# Fitting an antibody Fv to a bacterial DUF2442 protein

An arginine on one of the target's helices faces the binder's second heavy-chain loop, where a tyrosine and a cluster of acidic side chains meet it. The target is a bacterial DUF2442 domain-containing protein, and the binder is an antibody Fv.

Target: MSKTAYRIAAVAALPGSRLRVEYVGGNLIEVDLSELIAGSRAMSHLADAEQFAAVRVGDYGWTVVWDDDAEMSSDRLMEMALEQRGRTDALEFRRWQERNHLSLNAAAEAIGLTRRTVSQYRTGVRPVPRTVALACKGWEAERDHAPV

Starting design: VH: DVQLQESGPSLVKPSQTLSLTCSVTGDSITNNDWSWIRKFPGNRLEYMGYVDDEGDTDYNPSLKSRISITRDTSKNQYYLDLNSVTTEDTATYYCANGQLEYWGQGTLVTVSA VL: DIVLTQSPATLSVTPGNSVSLSCRASQSIIFNLHWYQQKSHESPRLLIKFADIRLSGIPSRFSGSGSGTDFTLSINSVETEDFGMYFCQQSDEYPYTFGGGTKLEIK

Residues are numbered sequentially along each chain, not by an antibody convention. Every complex described here is a model, and every binding outcome is predicted from such models rather than measured.

That arginine is target Arg116. In the starting design, VH engages it, its neighbour Arg115 and the target's N-terminus, while VL covers the strands bearing Arg20, Glu22 and Leu28. Each mutant is built on, and compared with, the best design so far, called the working design.

## Tyrosine at VH 52, asparagine at VL 52

Tyrosine in place of VH Asp52, with asparagine in place of VL Asp52, is expected to reduce affinity sharply. The VH aspartate, in CDR-H2, forms a salt bridge with target Arg116, and the VL aspartate, in CDR-L2, forms one with Arg20. The mutant has no reliable pose. Removing both charges is a plausible cause, but the two swaps cannot be separated.

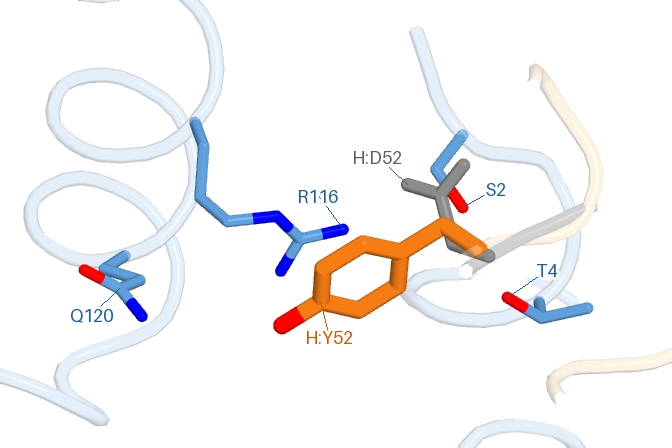
Tyrosine (orange) in place of VH Asp52 (gray), overlaid on the earlier pose, with target Ser2, Thr4, Arg116 and Gln120 in blue. Here and below, any dashes link polar atoms that lie close in one sampled model; some don't hold up in repeat predictions, and the text doesn't count them.

## Asparagine at VH 33, tyrosine at VH 52

With asparagine in place of VH Asp33 and tyrosine again in place of VH Asp52, predicted affinity falls steeply. Asp33, in CDR-H1, hydrogen-bonds to target Thr4 and rests against it. Asparagine preserves the shape without the charge, while tyrosine gives up the Arg116 salt bridge and adds bulk. The complex cannot be modelled with confidence, so the new contacts are unknown.

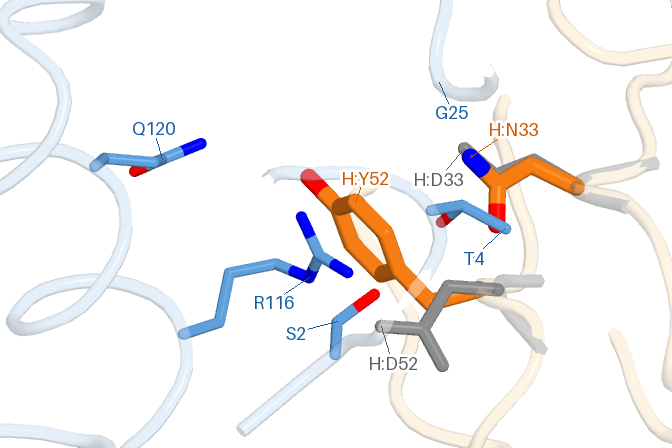
Asparagine at VH 33 and tyrosine at VH 52, overlaid on the earlier pose near target Thr4, Gly25 and Arg116.

## Tyrosine at VH 32, glutamine at VH 52

Tyrosine in place of VH Asn32 and glutamine in place of VH Asp52 make the modelled interaction much weaker. Asn32, in CDR-H1, only grazes target Thr4 and Val24. Glutamine could still hydrogen-bond to Arg116, but it is longer than aspartate and neutral. Again, no dependable pose emerges.

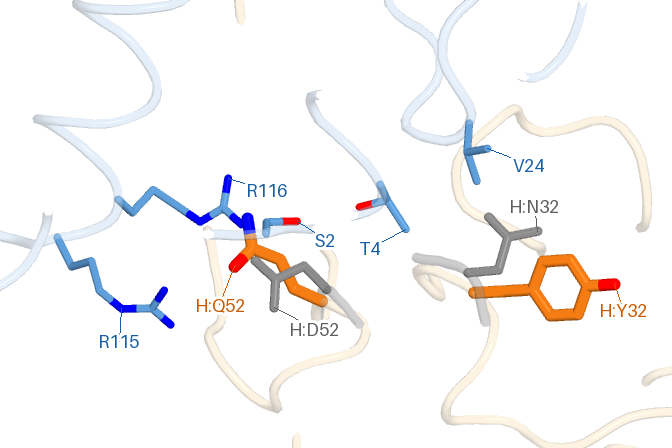
Tyrosine at VH 32 and glutamine at VH 52, overlaid on the earlier pose near target Thr4, Val24 and Arg116.

## Lysine at VH 32

Predicted binding is reduced by lysine in place of VH Asn32 alone. The pose becomes uncertain, which the asparagine's faint contacts do not explain. Lysine and the earlier tyrosine are both larger, so room may be limited here, and a positive charge may also sit poorly near an arginine-rich site.

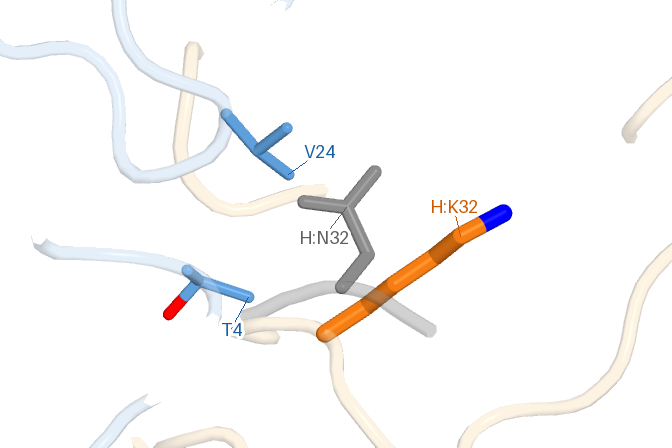
Lysine in place of VH Asn32, overlaid on the earlier pose beside target Thr4 and Val24.

## Glutamine at VH 50, tryptophan at VH 52

Glutamine in place of VH Tyr50, together with tryptophan in place of VH Asp52, lowers predicted affinity. Tyr50 lies against target Arg116 and hydrogen-bonds to it, so both swaps alter partners of that arginine, and the model finds no convincing arrangement. Every replacement of VH Asp52 has been larger and neutral, which suggests that a small acid suits the position, although none was tested alone. The starting design remains the working design.

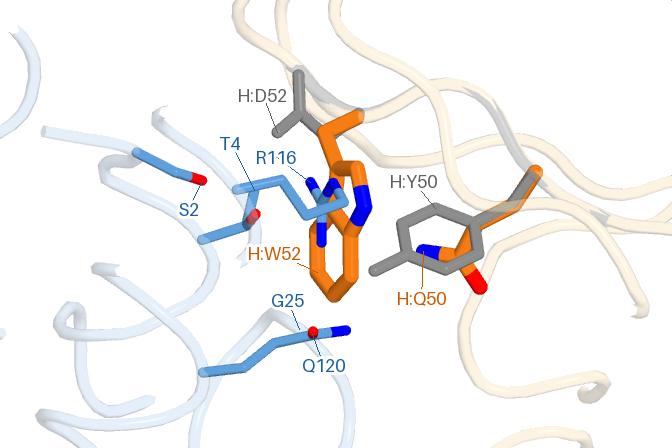
Glutamine at VH 50 and tryptophan at VH 52, overlaid on the earlier pose near target Thr4, Arg116 and Gln120.

## Serine at VH 50, valine at VL 96

Serine in place of VH Tyr50 and valine in place of VL Tyr96 are expected to enhance affinity. Ser50 hydrogen-bonds to target Arg116 through both side chain and backbone. In CDR-L3, Tyr96 only brushes Gly25, and Val96 makes no lasting contact.

Nearby, VH Asp56 now leans on Arg116, VL Glu93 meets Pro127, and VL Tyr94 pairs backbone to backbone with Val125, though VH Glu54 loses its hydrogen bond to Ser2. Removing two rings may let the target settle closer. Both swaps enter the working design and share the credit.

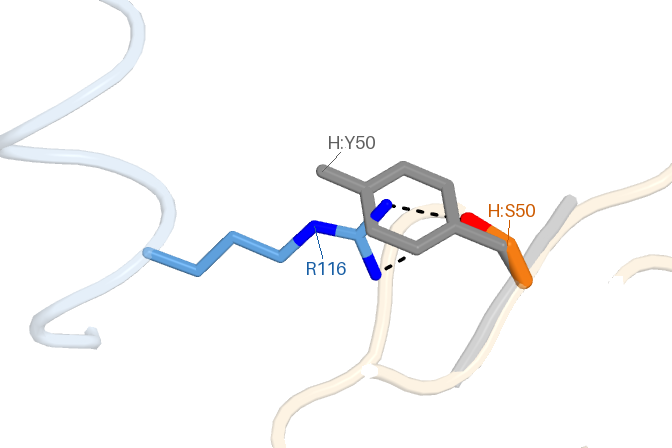
Serine in place of VH Tyr50 beside target Arg116, with the earlier binder overlaid on the mutant's pose.

## Tyrosine at VH 50, threonine at VL 92

The modelled interaction gets far weaker with tyrosine back in place of VH Ser50 and threonine in place of VL Asp92. These swaps remove the serine that bonds to target Arg116 and the CDR-L3 acid that pairs with Arg85, and no trustworthy pose remains. The starting design accommodates Tyr50, so the lost salt bridge may well contribute.

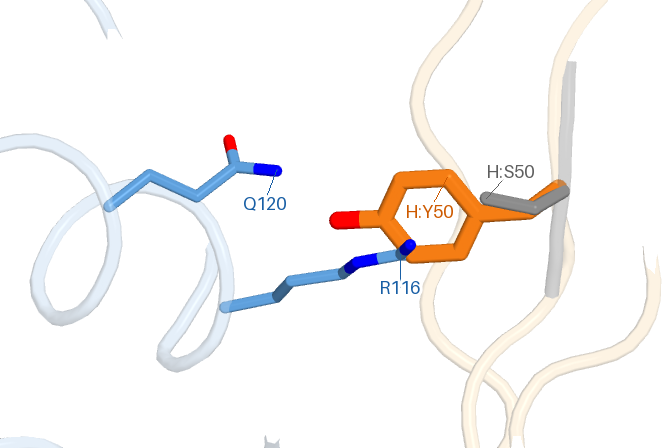
Tyrosine in place of VH Ser50, overlaid on the earlier pose near target Arg116 and Gln120.

## Tyrosine at VH 33, leucine at VL 29

Predicted affinity falls with tyrosine in place of VH Asp33 and leucine in place of VL Ile29. In the current pose, Asp33 only skims target Arg116, whereas the tyrosine lies against Gly25 and hydrogen-bonds to its backbone. Neither residue at VL 29 engages the target steadily. The added contacts do not explain the decline, but the lost negative charge or a change in CDR-L1 packing might.

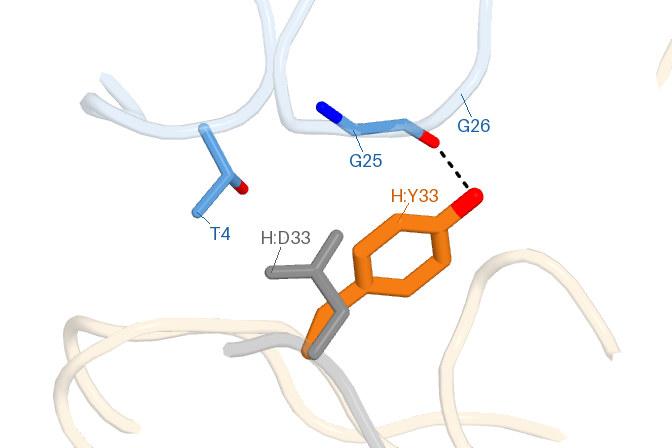
Tyrosine in place of VH Asp33 near target Thr4, Gly25 and Gly26, with the earlier binder overlaid on the mutant's pose.

## Arginine at VL 32, asparagine at VL 91

Arginine in place of VL Asn32 and asparagine in place of VL Ser91 reduce predicted binding. Arg32 keeps the hydrogen bond to the backbone of target Leu28 and adds one to Asn27. Asn91 reaches the Gly26 backbone, where Ser91 has no steady contact. However, VL Tyr94 loses its backbone pairing with Val125. The larger side chains may gain their local bonds by displacing CDR-L3.

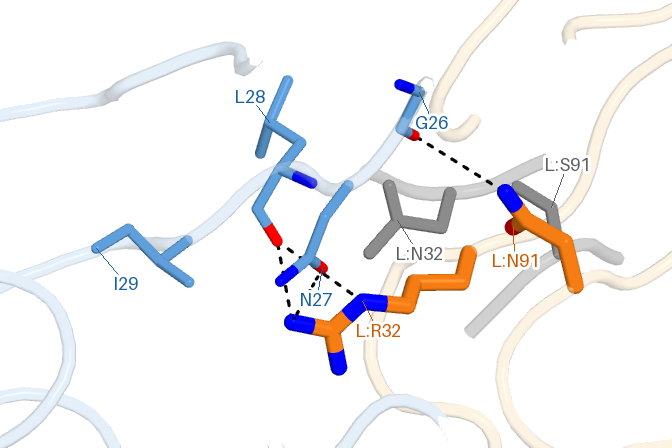
Arginine at VL 32 and asparagine at VL 91 beside target Gly26, Asn27 and Leu28.

## Proline at VL 31, methionine at VL 93

With proline in place of VL Phe31 and methionine in place of VL Glu93, predicted affinity rises. Phe31, in CDR-L1, spreads across target Leu14, Arg20 and Glu30, while the compact proline rests on Leu28. Met93 keeps the glutamate's contact with Pro127 and adds Val125, a nonpolar patch that should suit a flexible hydrophobic side chain.

Across the interface, VH Asp53 settles against Ser2, and VH Glu54 hydrogen-bonds to the backbone of Met1 and Ser2. Either swap could drive the gain, and both are carried forward.

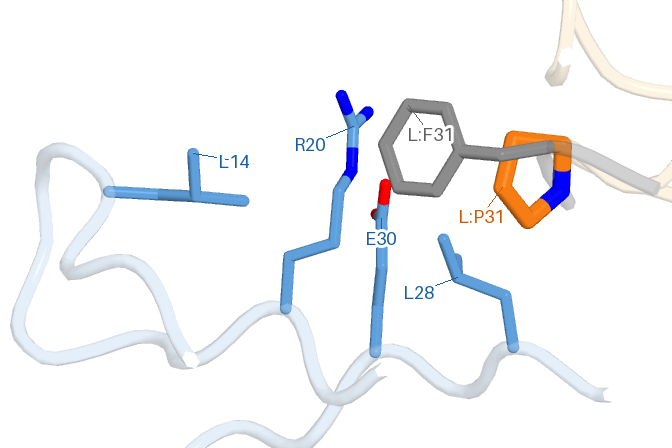
Proline in place of VL Phe31 among target Leu14, Arg20, Leu28 and Glu30.

## Leucine at VH 33

Leucine in place of VH Asp33 weakens the modelled interaction. In the working design, the aspartate is again hydrogen-bonded to target Thr4, and leucine can keep only the packing. VH Asp53 gains contact with Lys3, but VH Glu54 loses its contact with Met1 and its bond to Ser2. Taken with the asparagine and tyrosine mutants, this single swap suggests that a short, charged hydrogen-bond acceptor fits best.

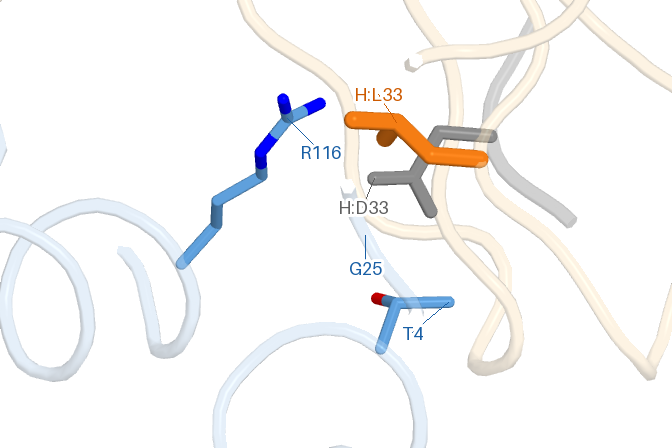
Leucine in place of VH Asp33 near target Thr4, Gly25 and Arg116.

## Asparagine at VH 56, phenylalanine at VH 59

A large drop in predicted affinity follows asparagine in place of VH Asp56 and phenylalanine in place of VH Tyr59. Asp56, in CDR-H2, forms a salt bridge with target Arg115 and holds Arg116 through packing and a backbone hydrogen bond. Asn56 merely grazes Thr114 and Arg116, and Phe59 loses the tyrosine's light touch on Arg126.

VH Asp52 regains a salt bridge with Arg116, but VH Asp53 and Glu54 lose contacts with the target's N-terminus. Position 56 is the likelier cause, although it is not isolated.

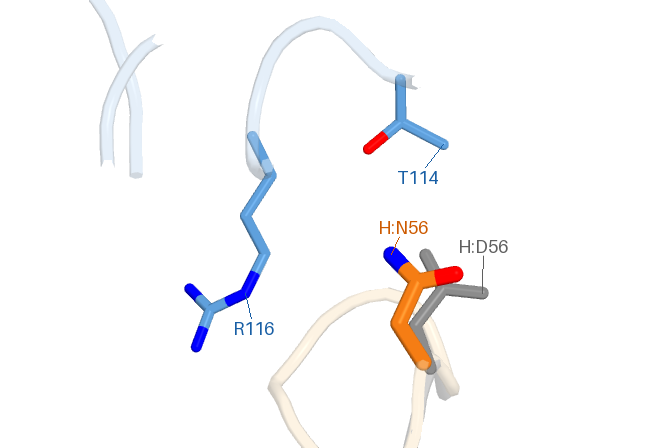
Asparagine in place of VH Asp56 near target Thr114 and Arg116, with the earlier binder overlaid on the mutant's pose.

## Glycine at VL 31

Predicted binding is improved by glycine in place of VL Pro31. Glycine hardly reaches target Leu28, but neighbouring VL Asn32 now packs against it, and VL Tyr94 gains contact with Arg126. The gain comes despite losing the hydrogen bond from VH Asp53 to Thr4 and the salt bridge from VH Asp56 to Arg115. The progression from phenylalanine through proline to glycine suggests that less bulk here lets the surrounding residues seat better. Gly31 joins the working design.

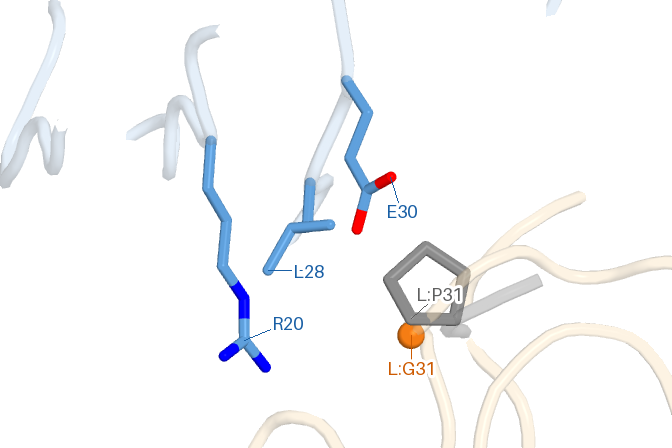
Glycine in place of VL Pro31 near target Arg20, Leu28 and Glu30.

## Asparagine at VL 30

Asparagine in place of VL Ile30 is expected to reduce affinity. The isoleucine, in CDR-L1, lies against both target Glu30 and Arg85, whereas asparagine keeps only Arg85. VH Asp53 recovers its bond to Thr4, but this does not compensate. A branched hydrocarbon probably fits better against the aliphatic stems of these charged residues.

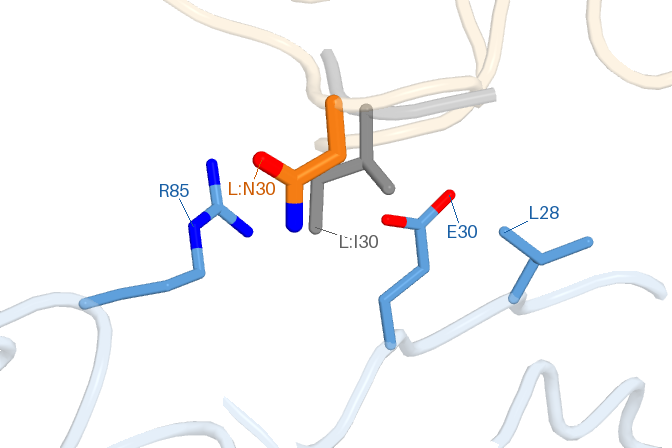
Asparagine in place of VL Ile30 near target Leu28, Glu30 and Arg85.

## The final design

The best design overall carries VH Ser50 with VL Gly31, Met93 and Val96. Its predicted binding is far better than that of the starting design, and its interface is modelled with confidence.

Final design: VH: DVQLQESGPSLVKPSQTLSLTCSVTGDSITNNDWSWIRKFPGNRLEYMGSVDDEGDTDYNPSLKSRISITRDTSKNQYYLDLNSVTTEDTATYYCANGQLEYWGQGTLVTVSA VL: DIVLTQSPATLSVTPGNSVSLSCRASQSIIGNLHWYQQKSHESPRLLIKFADIRLSGIPSRFSGSGSGTDFTLSINSVETEDFGMYFCQQSDMYPVTFGGGTKLEIK

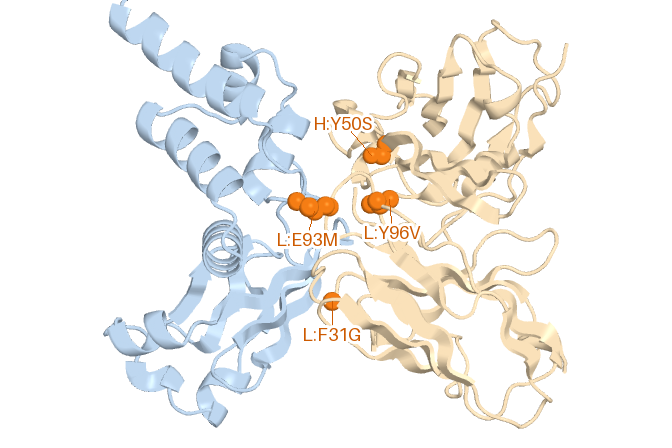
The whole final complex, with the target in pale blue, the binder in pale orange and the side chains that differ from the start as orange spheres.

## What this target wants

The predictions favor a compact, acidic VH surface around target Arg116. Ser50 hydrogen-bonds to that arginine while Asp52, Asp56 and Asp58 pack around it, and Asp58 also reaches Gln120 and Arg126. VH Asp33, Asp53 and Glu54 hold the target's N-terminus, with Glu54 also pairing with Arg115.

On VL, the models keep Asp52 opposite target Arg20, Asp92 opposite Arg85 and Lys49 opposite Glu22, with Phe50 lying across the strands. They favor hydrophobic side chains at VL 30 and 93, glycine at 31, and Tyr94 paired with the backbone of target Val125. Smaller residues at VH 50 and VL 96 are favored as a pair.

The predictions argue against neutralizing the acids at VH 33, 52 and 56, enlarging VH 32 or the VL 32 and 91 pair, and making VL 30 polar. Much of this evidence comes from paired swaps, and the clearest single-position results are at VH 32 and 33 and VL 30 and 31.